User: How can a small protein grip a site made mostly of loops, where glycines and serines lie among aromatic rings and charged side chains? The target is the bacterial peptide methionine sulfoxide reductase MsrB.

Target sequence: MDREKLKEKLSNDEFDITQNKGTEAPFSGKYLDNKEIGLYRCVCCNAELFSSKHKYDSGSGWPSFYDVISHDNLSLINDTSHGMMRTEVTCANCGSHLGHVFNDGPRPTNLRYCINSLSLKFENESI

Starting minibinder: ESKLLRDIKKYAKKHGYRIASIPKYLPLYAKKYEIKSIERSPKGKEYVKWITENGGIFYVEIER

Backbone model:
Amino acid sequence: MDREKLKEKLSNDEFDITQNKGTEAPFSGKYLDNKEIGLYRCVCCNAELFSSKHKYDSGSGWPSFYDVISHDNLSLINDTSHGMMRTEVTCANCGSHLGHVFNDGPRPTNLRYCINSLSLKFENESI
Amino acid sequence: ESKLLRDIKKYAKKHGYRIASIPKYLPLYAKKYEIKSIERSPKGKEYVKWITENGGIFYVEIER
Repeated sequence: MDREKLKEKLSNDEFDITQNKGTEAPFSGKYLDNKEIGLYRCVCCNAELFSSKHKYDSGSGWPSFYDVISHDNLSLINDTSHGMMRTEVTCANCGSHLGHVFNDGPRPTNLRYCINSLSLKFENESI
Repeated sequence: ESKLLRDIKKYAKKHGYRIASIPKYLPLYAKKYEIKSIERSPKGKEYVKWITENGGIFYVEIER
């Protein structure tokens, strides 16, 4: 999606997170404590990224998922910024920054997708 | 009880706090970690911040 169209669609914070690889402050995200059943879509392109069924309380201060809806919808990139080796998670459809994945998560995957609320749009699937 | 959790409890107690809650899926068996600070969230809750060797940042909620 064109950067100018994204600037019109997104808040300044959403744009900074998704397009400039920002990280929201811990405990600030609107979806951190979200317990509703539904889907988390890319805020930029609406691709399906995460499901509420994989969401868990990690104690990290950011929304955390131990699995994804489809691995085809995400891209993983090595990130050495800030003097650390981390794996960046981006939307495979539009390239937007979502967060990082770690190997310190719970069973069954042992993965923790640590994702910015500002990168996501929640779609409630409750009746 | 893991050494990490005992260290966090000791750090909180030293600063006049006790553990308020422990998230079920904290990586409590991390072998190398650093307890960093006590921090306050935007909603006014207080936490012990700690980090793992591979850069994971975690919080344990505390209270007075």

Reply: Such a site offers rings to pack against, backbone to hydrogen-bond with, and polar groups that are costly to bury without a partner. Every structure and binding outcome here is a computer prediction, not a measurement. Each design is compared with the parent, meaning the best design so far.

User: What happens with Y25→F and L26→P together, in a binder loop?

Reply: Predicted binding is essentially unchanged, so the parent stays. F25 keeps the tyrosine's packing against target Y56 and P106 and adds S58. The proline gives up the leucine's contact with target G59 and only grazes S58, while binder P42 gains target S28. Gains and losses may offset each other.

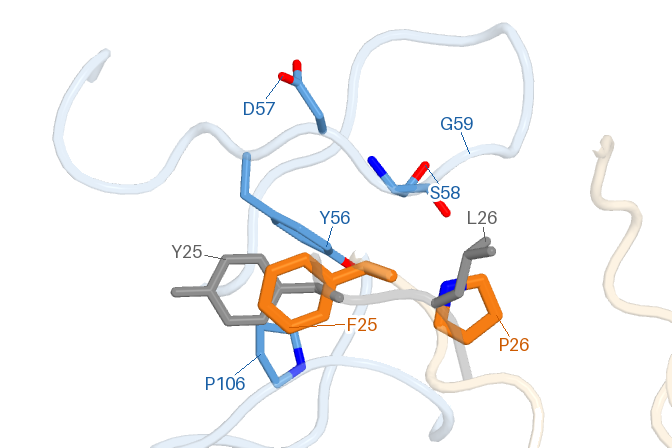
Y25→F and L26→P near target Y56, D57, S58, G59 and P106, with old side chains gray, new ones orange and target residues blue. Here and below, any dashes link polar atoms that lie close in one sampled model; only those that persist from model to model count as bonds in the text.

User: And Y47→L, in the binder's third strand?

Reply: It is predicted to weaken binding. Y47 rests against target F27, whereas the leucine design has no reliable placement. Leucine is still hydrophobic, so the reach or flat face of the ring may be what is missing.

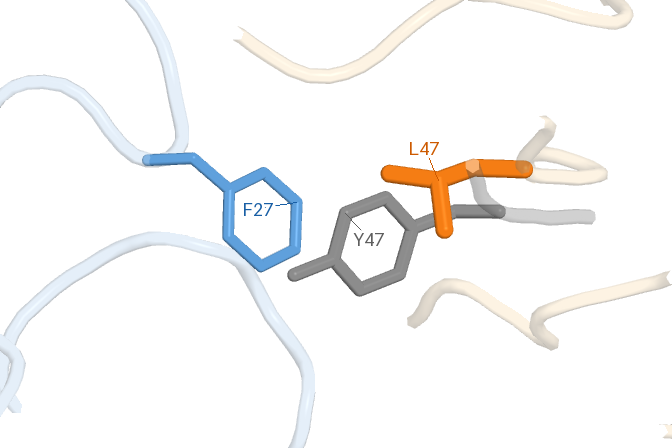
Y47→L beside target F27.

User: What does Y25→E do?

Reply: A large loss of binding is predicted. The parent's ring lies against target Y56 and P106, and the new arrangement is uncertain. A charged carboxylate is probably a poor partner for those two rings.

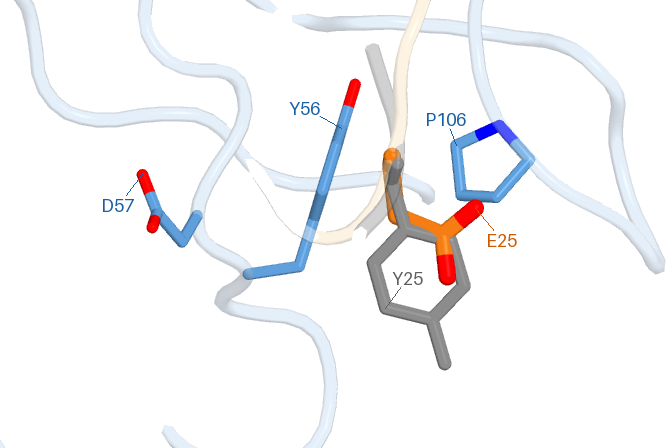
Y25→E with target Y56, D57 and P106.

User: How about P42→V in a loop, with F58→N in the fourth strand?

Reply: Together they are predicted to weaken binding. In the parent, P42 touches target F27, and F58 sits against target S60, D104 and R112. The new contacts cannot be trusted. Valine relaxes a backbone constraint and asparagine removes a broad ring, so either could be responsible.

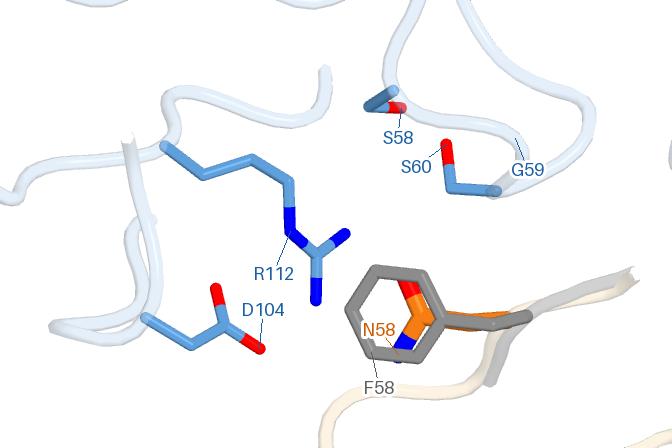
F58→N among target S58, G59, S60, D104 and R112.

User: What about Y47→E?

Reply: Binding is predicted to weaken sharply. No dependable pose emerges, but a charge replaces the ring that meets target F27. Since leucine also falls short, though by less, this position seems to favor nonpolar surface, and an aromatic ring in particular.

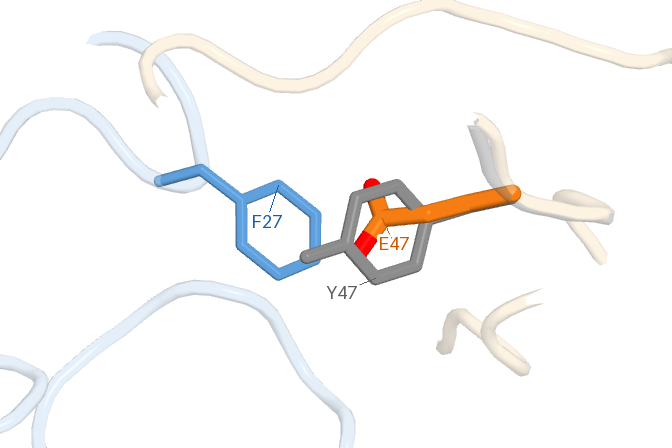
Y47→E beside target F27, with the variant laid onto the parent's pose.

User: And Y25→F by itself?

Reply: The prediction stays about level, and the substitution is not carried forward. F25 covers target Y56 and P106 as tyrosine does, although binder N54 loses its hydrogen bond to target N103. Set beside the glutamate result, this suggests that the ring matters and its hydroxyl is dispensable.

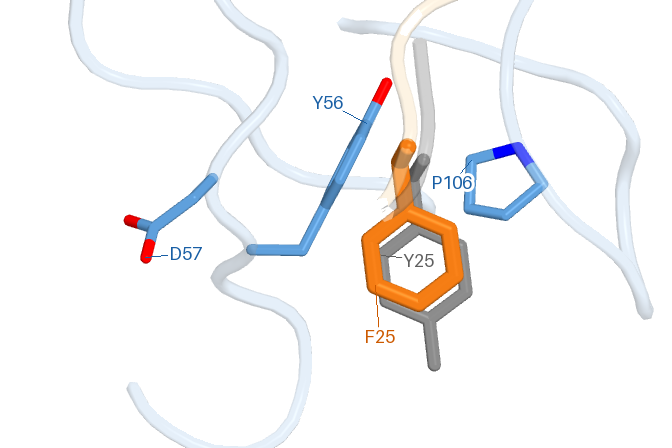
Y25→F with target Y56, D57 and P106.

User: What comes of F58→W?

Reply: This substitution is predicted to weaken binding. Tryptophan retains the contacts with target S60, D104 and R112 and adds S58, while binder N54 switches its hydrogen bond from target N103 to D104. These contacts do not clearly explain the loss, though the larger ring may nudge the interface out of its preferred fit.

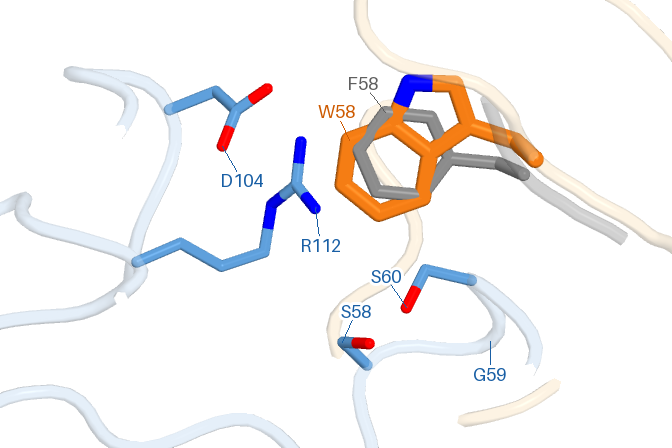
F58→W among target S58, G59, S60, D104 and R112.

User: How does S21→Y, in the first strand, fare?

Reply: It is predicted to strengthen binding, and this design becomes the parent. Serine makes no lasting contact, but the longer tyrosine just reaches target D57. Binder P23 also shifts from target G59 to D57. The gain may come from extending the interface toward that aspartate.

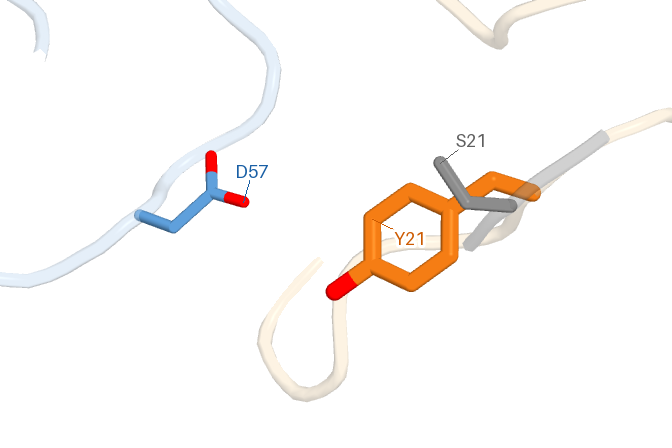
S21→Y beside target D57.

User: What about Y59→F, in the fourth strand?

Reply: Predicted binding strengthens, so F59 joins Y21 in the parent. Either ring nestles against target P26, F27 and S60, and both residues form a backbone-to-backbone hydrogen bond with target G59. Elsewhere, binder P27 gains a contact with target D104 as binder F58 loses one. The unchanged contacts at position 59 leave the gain unexplained, but dropping the hydroxyl may spare the cost of taking it out of water.

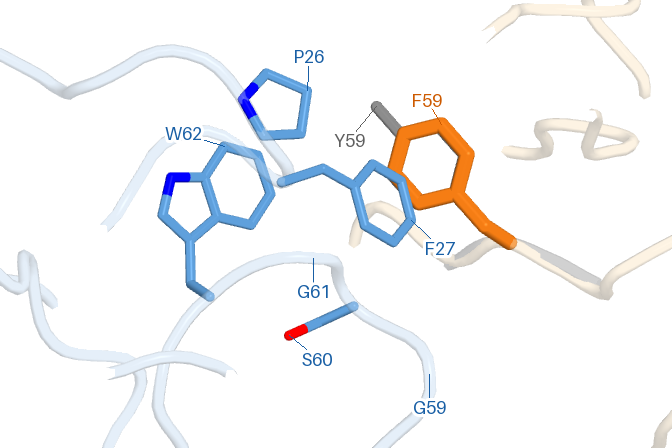
Y59→F with target P26, F27, G59, S60, G61 and W62.

User: And P27→S, in a binder loop?

Reply: Weaker binding is predicted. Proline leans on target D104, while serine finds no steady partner. Binder P23 also loses target D57, and binder L26 loses target G59. Proline restricts the backbone, so it may hold the whole loop in a useful shape.

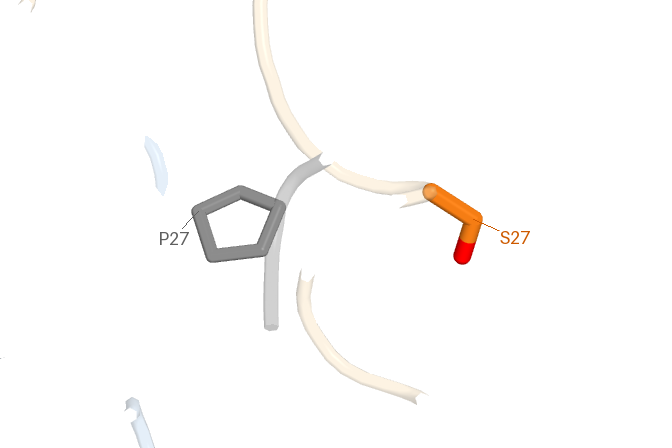
P27→S, with the parent laid onto the new pose and no target residue close enough to draw.

User: What does P27→E give?

Reply: It is predicted to weaken binding greatly. The same contacts disappear as with serine, including the one with target D104. The heavier penalty could reflect a negative charge brought near that aspartate, on top of a looser loop.

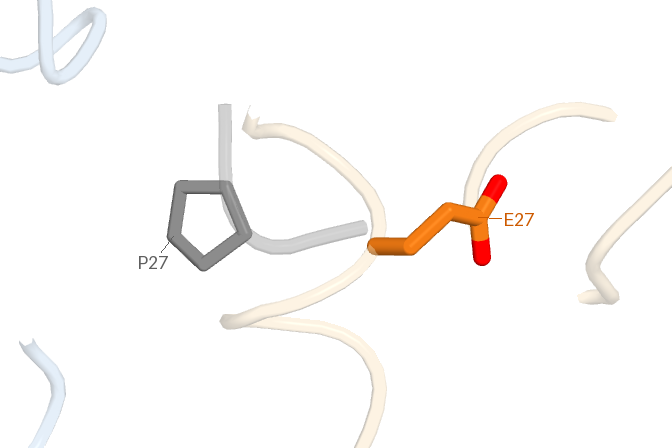
P27→E, with the parent laid onto the new pose and no target residue near enough to show.

User: Suppose P27→Y is combined with F59→M?

Reply: Predicted binding weakens steeply, and the complex cannot be modelled with confidence. The pair replaces both the proline on target D104 and the ring against target P26, F27 and S60. Each substitution adds flexibility, but their effects cannot be separated.

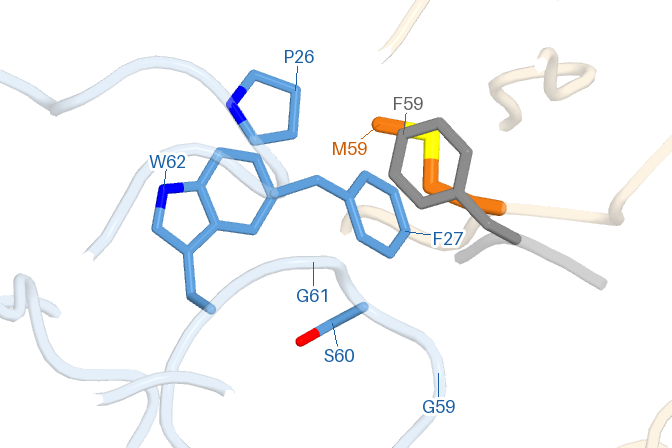
F59→M with target P26, F27, G59, S60, G61 and W62.

User: What about Y25→F with P42→Y?

Reply: This pair is predicted to weaken binding severely. In the parent, Y25 meets target Y56 and P106, and P42 meets target F27; the new placement is unreliable. Because Y25→F alone is neutral in an earlier parent, suspicion falls on the bulky tyrosine at 42, although no design isolates it.

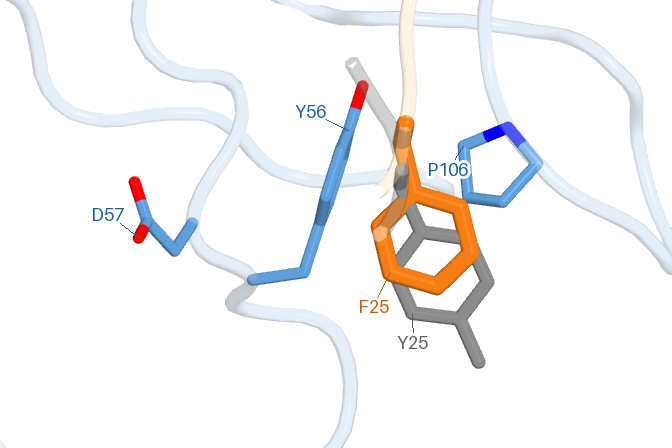
Y25→F near target Y56, D57 and P106.

User: How does L26→R turn out?

Reply: Much weaker binding is predicted. Leucine lies over target G59, whereas arginine only brushes target D104. Binder P23 loses target D57, and binder Y29 loses a hydrogen bond to the backbone of target D104. A nearby opposite charge does not guarantee a salt bridge, and here it seems not to repay the lost packing.

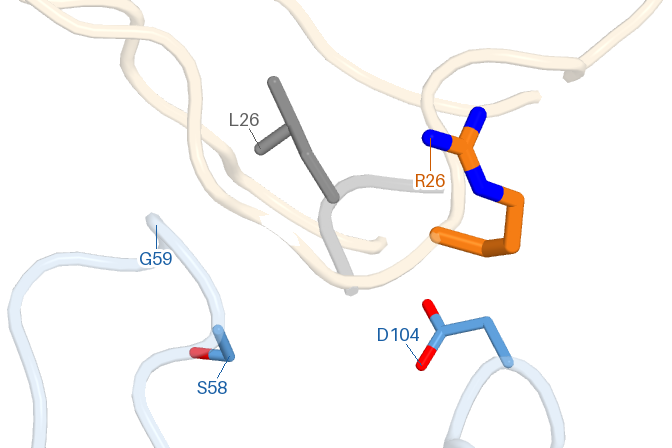
L26→R with target S58, G59 and D104.

User: And the opposite charge, L26→E?

Reply: It too is predicted to weaken binding greatly. Glutamate gives up target G59 without settling on another partner, and binder P23 again loses target D57. With both charges faring badly, the likely preference is for a nonpolar group over the glycine's exposed backbone. That also fits the tolerance of proline here alongside Y25→F.

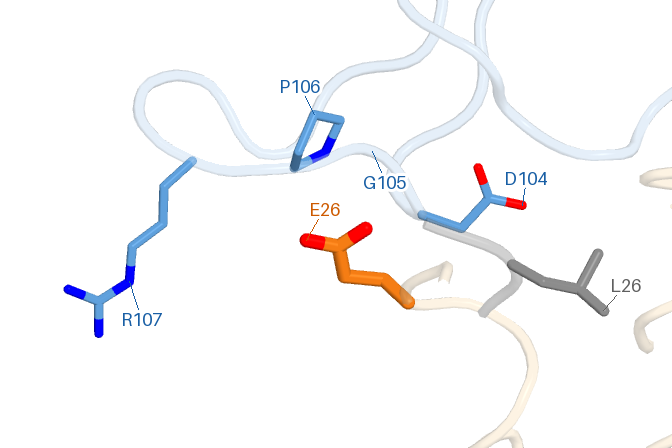
L26→E near target D104, G105, P106 and R107, with the parent laid onto the new pose.

User: What happens with S41→Y, in the second strand, plus F58→Y?

Reply: The prediction is a major weakening of binding. Y41 keeps the serine's contact with target F27 and adds target P26. Y58 hydrogen-bonds to target D104 and R112 and still packs against R112, but loses the phenylalanine's contact with S60. Binder P23 also regains target G59. The added contacts do not explain the result; crowding or the cost of burying a hydroxyl might, and neither substitution can be blamed alone.

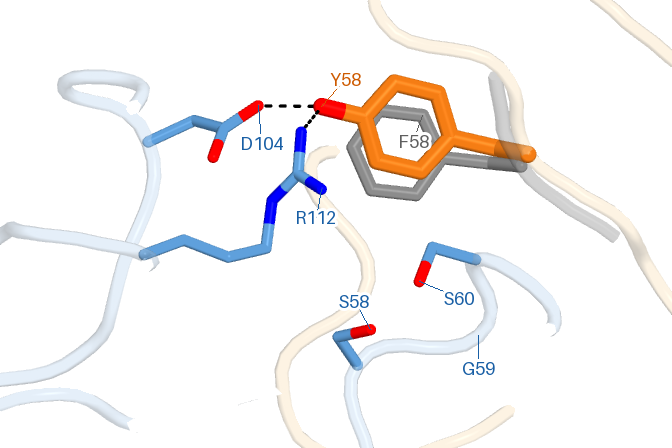
F58→Y among target S58, G59, S60, D104 and R112.

User: How about P23→A in a loop, with E46→L in the third strand?

Reply: They are predicted to strengthen binding, and both are carried forward. Where proline packs against target D57, alanine lightly touches D57, S58 and G59. Binder position 46 has no steady target contact before or after. Alanine might let the loop settle, or leucine might stabilize the strand, but the contacts do not reveal which helps.

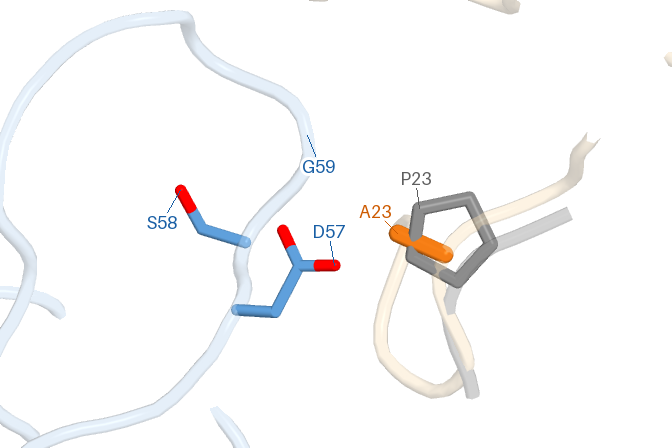
P23→A beside target D57, S58 and G59.

User: Which design is best overall?

Reply: The one carrying S21→Y, P23→A, E46→L and Y59→F, which is predicted to bind far more strongly than the start.

Final sequence: ESKLLRDIKKYAKKHGYRIAYIAKYLPLYAKKYEIKSIERSPKGKLYVKWITENGGIFFVEIER

Its interface is modelled with confidence. In it, binder Y21 forms a hydrogen bond with target D57, and binder F58 again touches target D104 as well as S60 and R112.

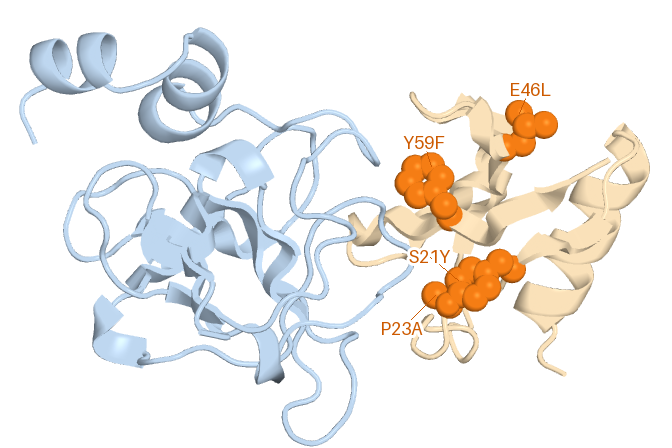
The whole final complex, with the target pale blue, the binder pale orange and the side chains that differ from the start as orange spheres.

User: So what does this target want from a binder?

Reply: The predictions favor aromatic and nonpolar side chains laid against its loops. In the binder's fourth strand, I57 meets target W62, F58 lies against target S60, D104 and R112, and F59 covers target P26, F27 and S60 while its backbone bonds to target G59. Phenylalanine is preferred over tryptophan at 58 and over tyrosine at 59.

Target F27 is also met by binder S41, P42 and Y47, with the clearest evidence for a ring at 47. In the binder loop after the first strand, the predictions favor tyrosine or phenylalanine at 25, a nonpolar residue such as leucine at 26, and proline at 27. They also favor a tyrosine at 21 that reaches target D57, and binder A23 and L46 as a pair.

They disfavor glutamate at binder positions 25, 26, 27 and 47, and arginine at 26. Extra bulk at 41 or 42 is suspect, though it appears only in paired substitutions. More contacts or hydrogen bonds do not by themselves mean stronger predicted binding.